Swapping side chains on a minibinder for a PsbP domain protein

The target is the PsbP C-terminal domain-containing protein from Nocardioides gansuensis.

Target sequence: MAATAACVVLLGGCTSGGADGPPAGVPGGETATTEADSVAPTSEPNEGTPSVEPADGKLYEMESSRFRLPKKWYVTSGSASGQMAAYALPSLTMTARDWPDLASETEYMAAETLKERQKGGKYRRVEDIELPICSAYQIVGHNRADDEYEIVVGCTARGRQYHYSFATGEGGDEVIRPVMESIFASMEWD

Starting binder sequence: MMTKKEKKFFRRLVRKAAKLVLREIKKSDFKDDDEYADAVLSHLSFVTPEMYDDAKEQVLKVIKKQ

Here is the predicted structure of the unmutated complex.
Amino acid sequence: MAATAACVVLLGGCTSGGADGPPAGVPGGETATTEADSVAPTSEPNEGTPSVEPADGKLYEMESSRFRLPKKWYVTSGSASGQMAAYALPSLTMTARDWPDLASETEYMAAETLKERQKGGKYRRVEDIELPICSAYQIVGHNRADDEYEIVVGCTARGRQYHYSFATGEGGDEVIRPVMESIFASMEWD
Amino acid sequence: MMTKKEKKFFRRLVRKAAKLVLREIKKSDFKDDDEYADAVLSHLSFVTPEMYDDAKEQVLKVIKKQ
Repeated sequence: MAATAACVVLLGGCTSGGADGPPAGVPGGETATTEADSVAPTSEPNEGTPSVEPADGKLYEMESSRFRLPKKWYVTSGSASGQMAAYALPSLTMTARDWPDLASETEYMAAETLKERQKGGKYRRVEDIELPICSAYQIVGHNRADDEYEIVVGCTARGRQYHYSFATGEGGDEVIRPVMESIFASMEWD
Repeated sequence: MMTKKEKKFFRRLVRKAAKLVLREIKKSDFKDDDEYADAVLSHLSFVTPEMYDDAKEQVLKVIKKQ
């Protein structure tokens, strides 16, 4: 698991996109350390650790991956194995894409996706998400035309492009991020 | 009667679903955009008769931006 072990989900939404810059030079860094000395911390999250529980509704098979939707989500007509959309009333949506791409690199996709999204909303790139198959870009923002908060995650890996969008028309990050995390927790890539 | 929010959400859903269908059926199989849009809508089972004209307007917008 490339896990992100860092996802101390315990803390849930982590900092607001704090960039996790690498330490410059490591002279000694103590490394890791870091457990903090301040003891506070640990509440044991009994169920959210390392993250939310995986979604447990309908299984969706894509060309090279699969995931579950939460209960009471529905796949739209027109969905196929290379790209799909799903929704939950009254305002939640998801899209996924899993198809061949031998030419693009993750950083190119990130830059183009951010540029395209910024034409229609206030979007920014935040800390990457570590998926088992890749280090994926994460772009978050608010789409003006649809009045929705959106998280976009994607990468290229294994000669394929993966791209996921999660959005909510009510609330914001606190509403849609747990949904995204539960779907990713259920996901497997070939 | 749908609220404004519900209409906005369903229009977005129509546009998302239309983009998926447009990868699977070819414009060249149809005489014009109007006929093409109707074909796309025939694949969108969540569109009700009351919504049909509004949904078709949304599909036509997607087609014209291809």

Nothing here is measured: every structure and every effect on binding is a computed prediction.

1. The first variant swaps binder Arg23 to Phe and Glu24 to Asp, both on helix 1. Arg23 rests against target Trp99, while Glu24 only grazes target Ala80. With these swaps, predicted binding improves, and the variant becomes the baseline. The binder repositions, with Phe23 against target Gln83 and Trp99 and Asp24 hydrogen bonding to target Ser79 and Ser81. A ring plausibly suits the tryptophan and a short carboxylate the serines, but either swap could supply the gain.

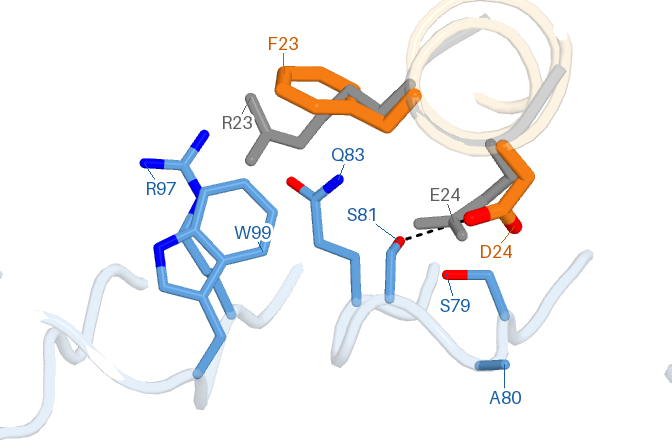
Arg23 to Phe and Glu24 to Asp near target Ser79, Ser81, Gln83 and Trp99, with old side chains gray, new ones orange and target residues blue. These views use one predicted model apiece and draw its polar contacts as dashes; the text counts only contacts that most of the models share.

2. Next comes Ser45 to Asn, in a binder loop where the serine just brushes target Leu10. Placed in the baseline, this swap appears favorable to predicted binding, and it is kept. The pose adjusts, and Asn45 hydrogen bonds to the backbone of target Val75 and lies against Thr76. Its longer amide probably reaches a strand that serine cannot. Elsewhere, binder Lys16 gains a hydrogen bond to target Thr93, and Asp24 loses its bond to Ser79.

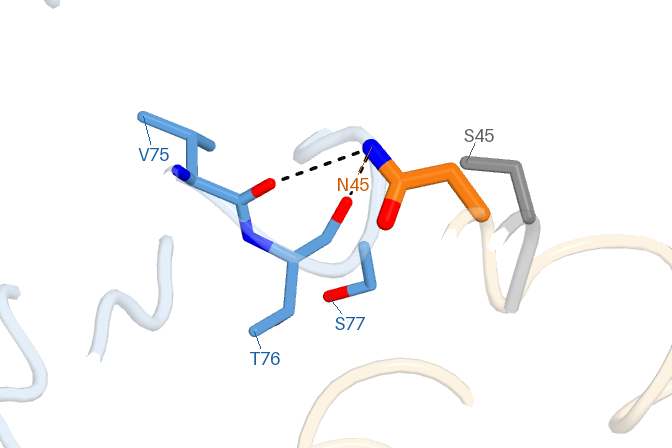
Ser45 to Asn beside target Val75, Thr76 and Ser77.

3. This variant swaps binder Leu20 to Phe and Phe23 to Trp. Leu20 covers target Gln83, Met84 and Ala85, and Phe23 meets Gln83 and Trp99. Should the binder carry both, its predicted affinity will fall steeply, so the baseline stands. No reliable binding arrangement emerges. Enlarging two side chains a helical turn apart may crowd the helix off the target's strands, though one alone could be responsible.

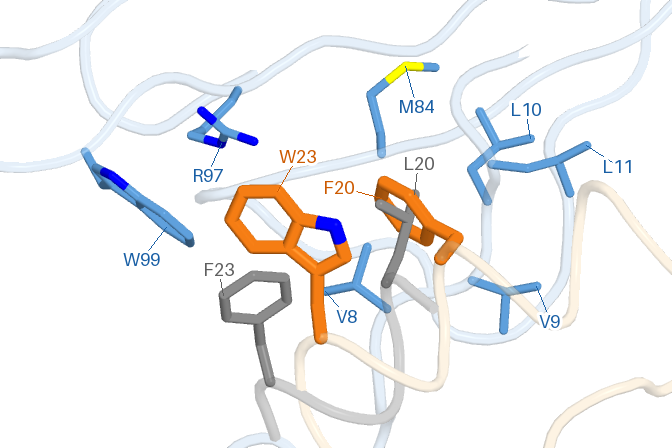
Leu20 to Phe and Phe23 to Trp near target Leu10, Met84, Arg97 and Trp99.

4. Here binder Phe9 goes to Met, Lys19 to Glu, Leu22 to Phe and Asp24 to Gly. Phe9 nestles among target Tyr87 and Leu89 through Thr93, and Asp24 hydrogen bonds to Ala80 and Ser81. The other two have no lasting target contact. The predicted verdict is strongly detrimental, and the variant is dropped. Its placement on the target is uncertain. Losing the well-surrounded ring is a reasonable suspect, but the swaps cannot be separated.

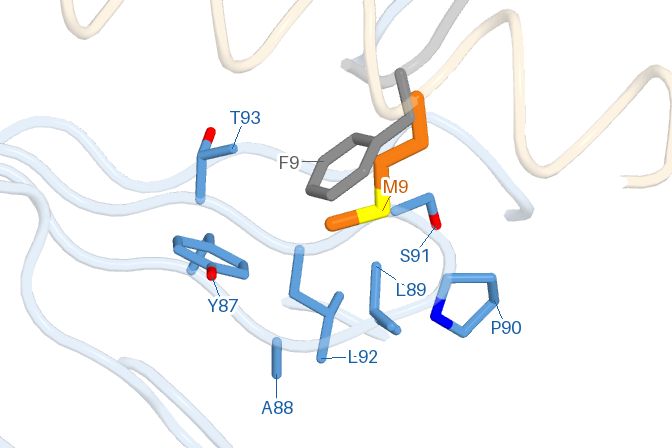
Phe9 to Met among target Tyr87, Leu89, Pro90, Ser91, Leu92 and Thr93.

5. The swaps are now binder Leu20 to Ile and Met51 to Gln. Leu20 lies over target Gln83 through Ala85, while Met51, on helix 3, does not engage the target. On the matter of this pair, modelled binding improves, giving a new baseline. Ile20 keeps leucine's partners and adds target Thr95, and binder Asn45 gains a backbone-to-backbone hydrogen bond with target Thr76. A reshaped side chain of equal size may fit these strands better, though Gln51, still out of contact, could help indirectly.

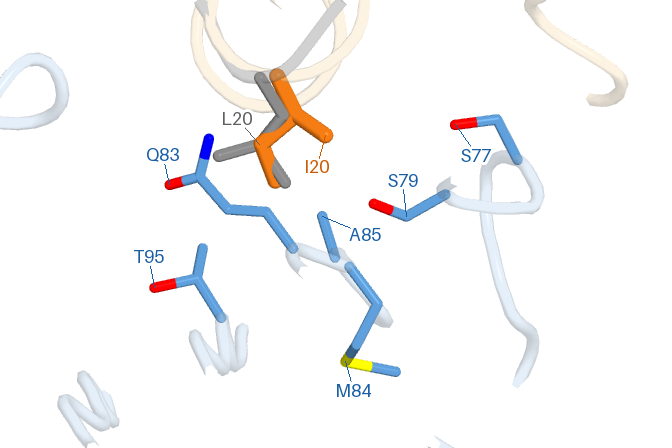
Leu20 to Ile beside target Gln83, Met84, Ala85 and Thr95.

6. This variant takes binder Arg12 to Met and Asp24 to Gly. Arg12 hydrogen bonds to the backbone of target Asp146 and forms a salt bridge with Glu148; Asp24 bonds to target Ala80 and Ser81. The combination seems unfavorable to predicted binding and is set aside. Met12 touches target Thr93, Asp146 and Glu148 without polar bonds, Gly24 loses contact, and Asn45 loses its backbone bond to Thr76. Methionine probably leaves the acidic patch unsatisfied, and glycine may loosen the helix.

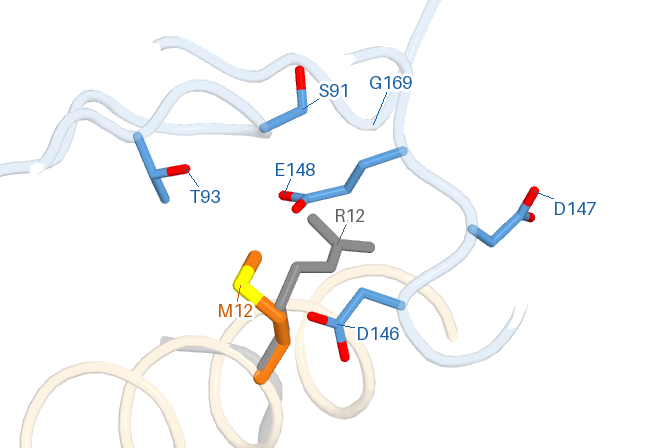
Arg12 to Met near target Thr93, Asp146 and Glu148.

7. Binder Lys19, which has no regular partner on the target, goes to Phe, and Asp24, bonded to target Ala80 and Ser81, goes to Ala. Should the binder carry these swaps, its expected affinity will hold about steady, so the baseline is retained. In a shifted pose, Phe19 finds no partner, Ala24 simply leans on Ala80, and binder Arg12 settles against target Glu148. The hydrogen bonds of Asp24 therefore look dispensable, perhaps because water can replace them at this loop.

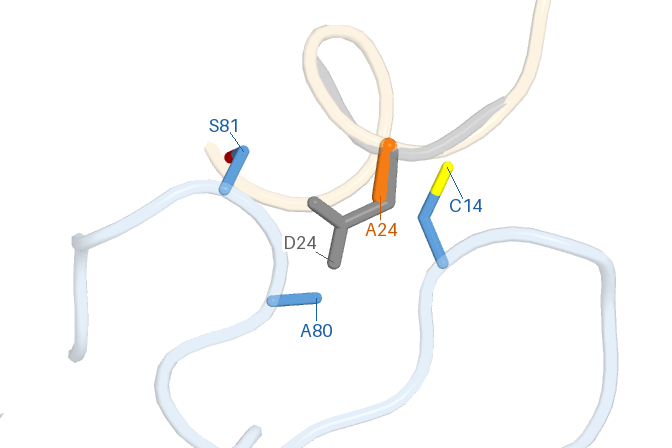
Asp24 to Ala near target Ala80 and Ser81.

8. Along binder helix 1, Ala17 goes to Gln, Ile20 to Asn, Phe23 to Met and Asp24 to Thr. In the baseline these touch, respectively, target Thr76; Gln83 through Ala85 and Thr95; Leu10, Gln83 and Trp99; and Ala80 and Ser81. The computed verdict is severely detrimental, and none is kept. The complex is too uncertain to read contacts from. Burying a polar amide at 20, losing the ring at 23 and crowding position 17 are all possible causes.

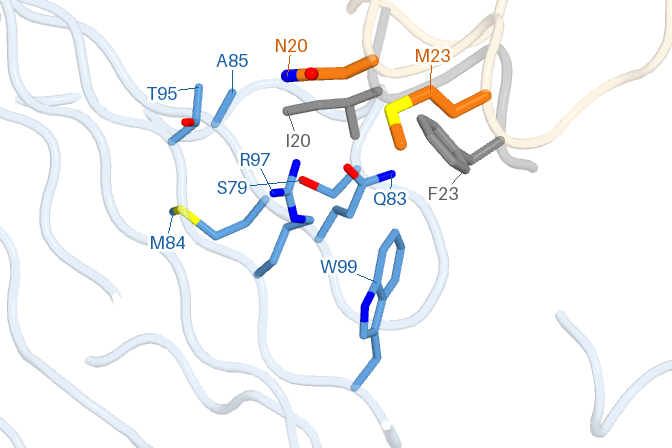
Ile20 to Asn and Phe23 to Met near target Gln83, Met84, Ala85, Thr95 and Trp99.

9. This variant swaps binder Leu13 to Phe, Ala17 to Ser, Val21 to Asp and Asp24 to Asn. Leu13 sits against target Thr76 and Tyr87, Ala17 against Thr76, Val21 lightly against Ser77, and Asp24 bonds to Ala80 and Ser81. Predicted binding suffers badly, leaving the baseline in place. No dependable pose is found. Phenylalanine may not fit the space leucine fills, or a charge at 21 may disturb the binder's own packing.

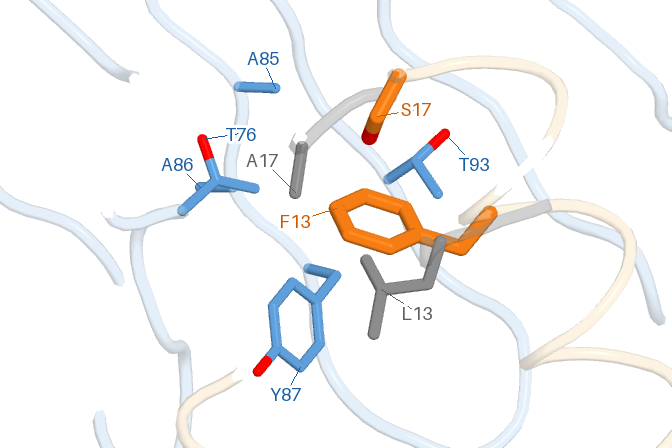
Leu13 to Phe and Ala17 to Ser near target Thr76, Ala85 and Tyr87.

10. Binder Lys5 goes to Phe, Leu13 to Met, Lys19 to Glu and loop residue Leu44 to Asp. Only Leu13 has firm contacts, with target Thr76 and Tyr87; Lys5 skims Glu170 and Leu44 skims Thr76. In the baseline, this set seems highly unfavorable to modelled binding, and it is discarded. Again the binder has no trustworthy placement. Position 13 may need leucine's particular shape, although adding negative charge against an acidic target could also explain the drop.

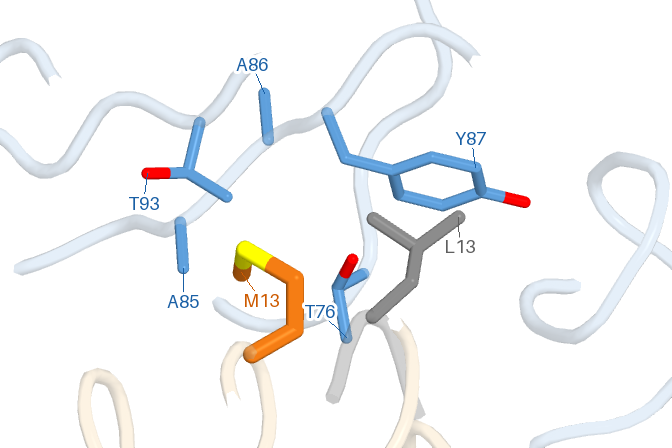
Leu13 to Met near target Thr76, Tyr87 and Thr93.

11. The swaps here are binder Lys5 to Asn, Phe9 to Leu, Arg15 to Leu and Lys16 to Met. Lys5 grazes target Glu170, and Phe9 contacts Tyr87 and Leu89 through Thr93. Arg15 forms a salt bridge with target Asp146, and Lys16 with Glu148, besides bonding to Thr93. Should the binder carry all four, its predicted affinity will plunge, so none goes forward. The binder moves, Asn5 makes only glancing contact, Leu9 reaches just Tyr87 and Ser91, and both salt bridges vanish. Hydrogen bonds from binder Asp24 and Asn45 also break. Reduced packing and lost charge pairing probably both contribute.

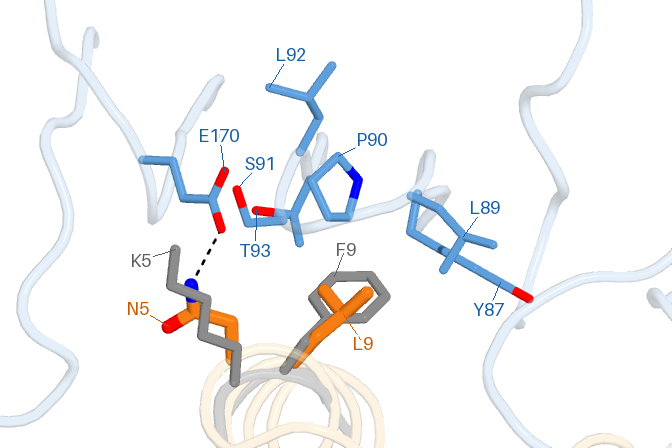
Phe9 to Leu and Lys5 to Asn near target Tyr87, Pro90, Ser91 and Glu170.

12. This variant changes only Leu44 to Met, in the binder loop, where leucine lightly touches target Thr76. The predicted verdict is inconsequential, and the baseline keeps leucine. Met44 has no lasting target contact, and Thr76 loses both its packing with binder Ala17 and its backbone bond with Asn45. Those contacts apparently matter little, and this peripheral position seems to accept either nonpolar residue.

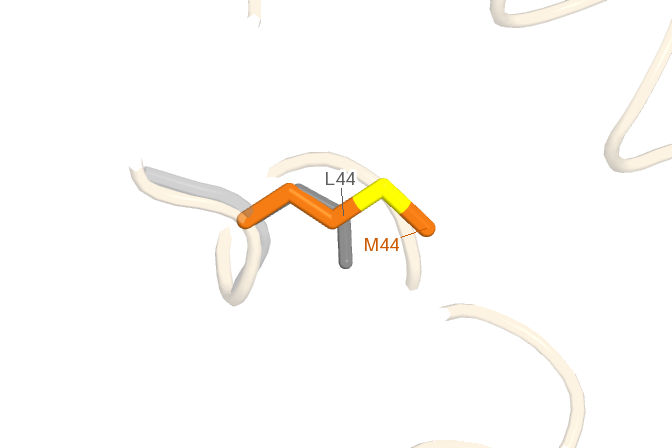
Leu44 to Met, with no target residue near enough to be drawn.

13. Now binder Glu6 goes to Gln, Arg12 to Asn, Phe23 to Tyr and loop residue Thr48 to Lys. Arg12 engages target Asp146 and Glu148, Phe23 meets Leu10, Gln83 and Trp99, and the other two do not engage the target. With this set, predicted binding improves, and it becomes the baseline. Asn12 hydrogen bonds to Glu148 and the Asp146 backbone, suggesting that a neutral donor can replace arginine. Tyr23 stays against Gln83 and Trp99. Binder Lys8 gains a bond to the target Ala145 backbone, while Phe9 loses touch with Thr93 and Ala17 with Thr76. Gln6 and Lys48 make no contact but may offset the lost positive charge. No single swap can take the credit.

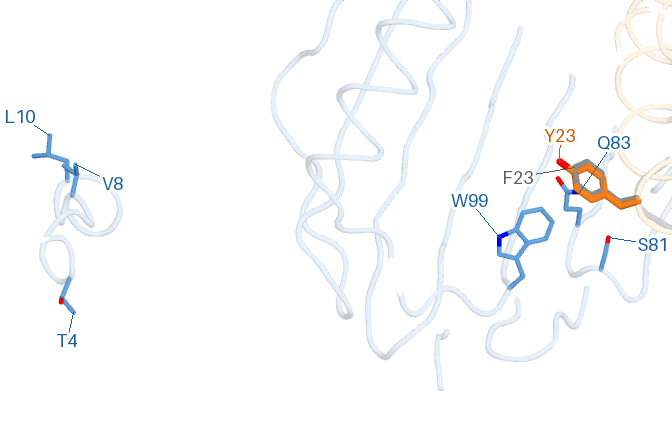
Phe23 to Tyr near target Leu10, Gln83 and Trp99.

14. The swap here is Lys8 to His on binder helix 1. Lys8 bonds to the backbone of target Ala145 and lies along Asp146 and Asp147. Histidine seems inconsequential for predicted binding, so lysine stays. The pose moves, His8 touches Asp146 and bonds to its backbone instead, and binder Asn12 stops packing against target Glu148. One backbone hydrogen bond probably substitutes for another.

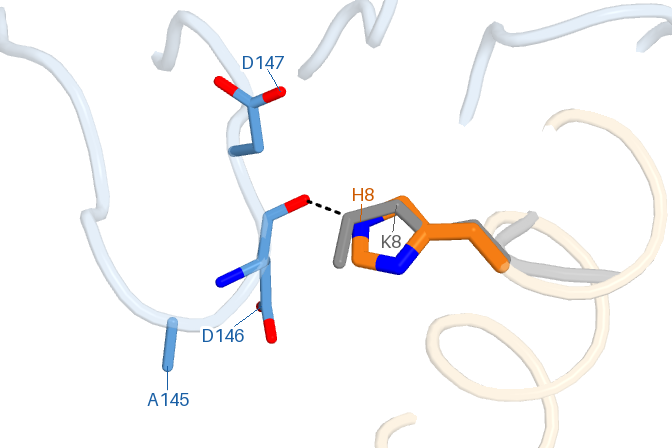
Lys8 to His beside target Ala145, Asp146 and Asp147.

15. This variant swaps binder Arg15 to Met and Lys16 to Gln. Arg15 pairs with target Asp146, while Lys16 pairs with Glu148 and rests on Thr93. Should the binder carry both swaps, its expected affinity will fall sharply, and the baseline is unchanged. The binder shifts, Met15 loses contact, and Gln16 moves to target Ala85 and Thr95. Binder Asn12 also loses its bond to the Asp146 backbone. Phe9 and Ala17 regain some packing, which apparently cannot compensate for the missing salt bridges.

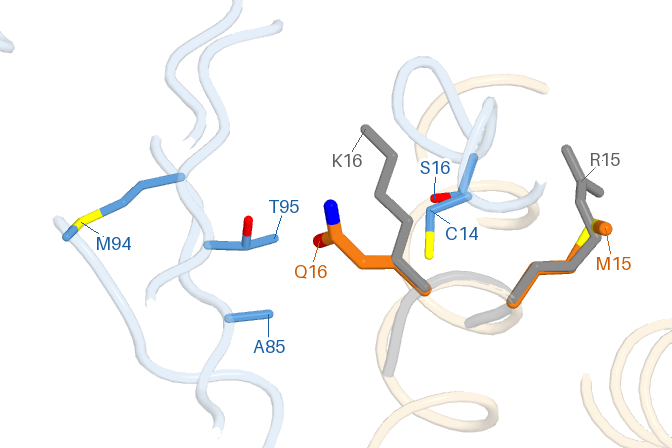
Arg15 to Met and Lys16 to Gln near target Ala85, Met94 and Thr95.

The best design overall is variant 13, which has a confidently modelled interface and is predicted to bind far better than the start. It carries Glu6 to Gln, Arg12 to Asn, Leu20 to Ile, Arg23 to Tyr, Glu24 to Asp, Ser45 to Asn, Thr48 to Lys and Met51 to Gln.

Final binder sequence: MMTKKQKKFFRNLVRKAAKIVLYDIKKSDFKDDDEYADAVLSHLNFVKPEQYDDAKEQVLKVIKKQ

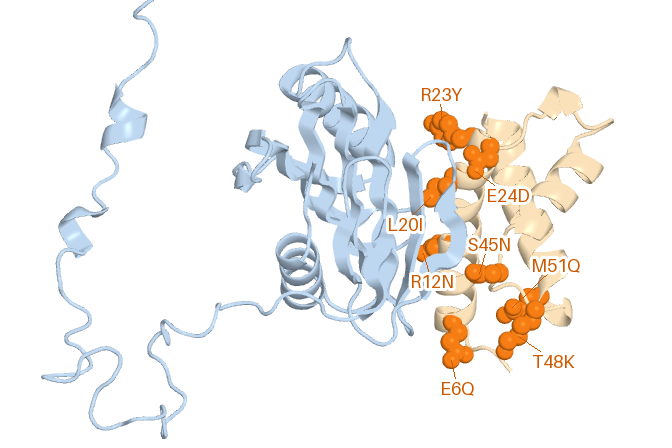
The whole final complex, with the target pale blue, the binder pale orange and side chains that differ from the start as orange spheres.

For this target, the predictions favor a helix that lays nonpolar side chains along the strands. These are binder Phe9 against target Tyr87 and Leu89 through Leu92, Leu13 against Thr76 and Tyr87, Ile20 over Gln83 through Ala85, and Phe or Tyr at 23 beside Trp99. Facing the target's acidic Asp146 and Glu148, they favor positive charges at binder positions 15 and 16 and hydrogen bond donors at 8 and 12. In the binder loop, Asn45 bonding to the target Val75 backbone is the only gain traced to a single swap, and neighboring Phe46 rests on Thr76. Positions 24 and 44 look more forgiving.

The predictions argue against neutralizing 15 and 16 together, enlarging 20 and 23 together, replacing Phe9 or Leu13, and putting a polar residue at 20 or a nonpolar one at 12. Each of these cautions comes from variants with several swaps, so the share of any one position remains an inference.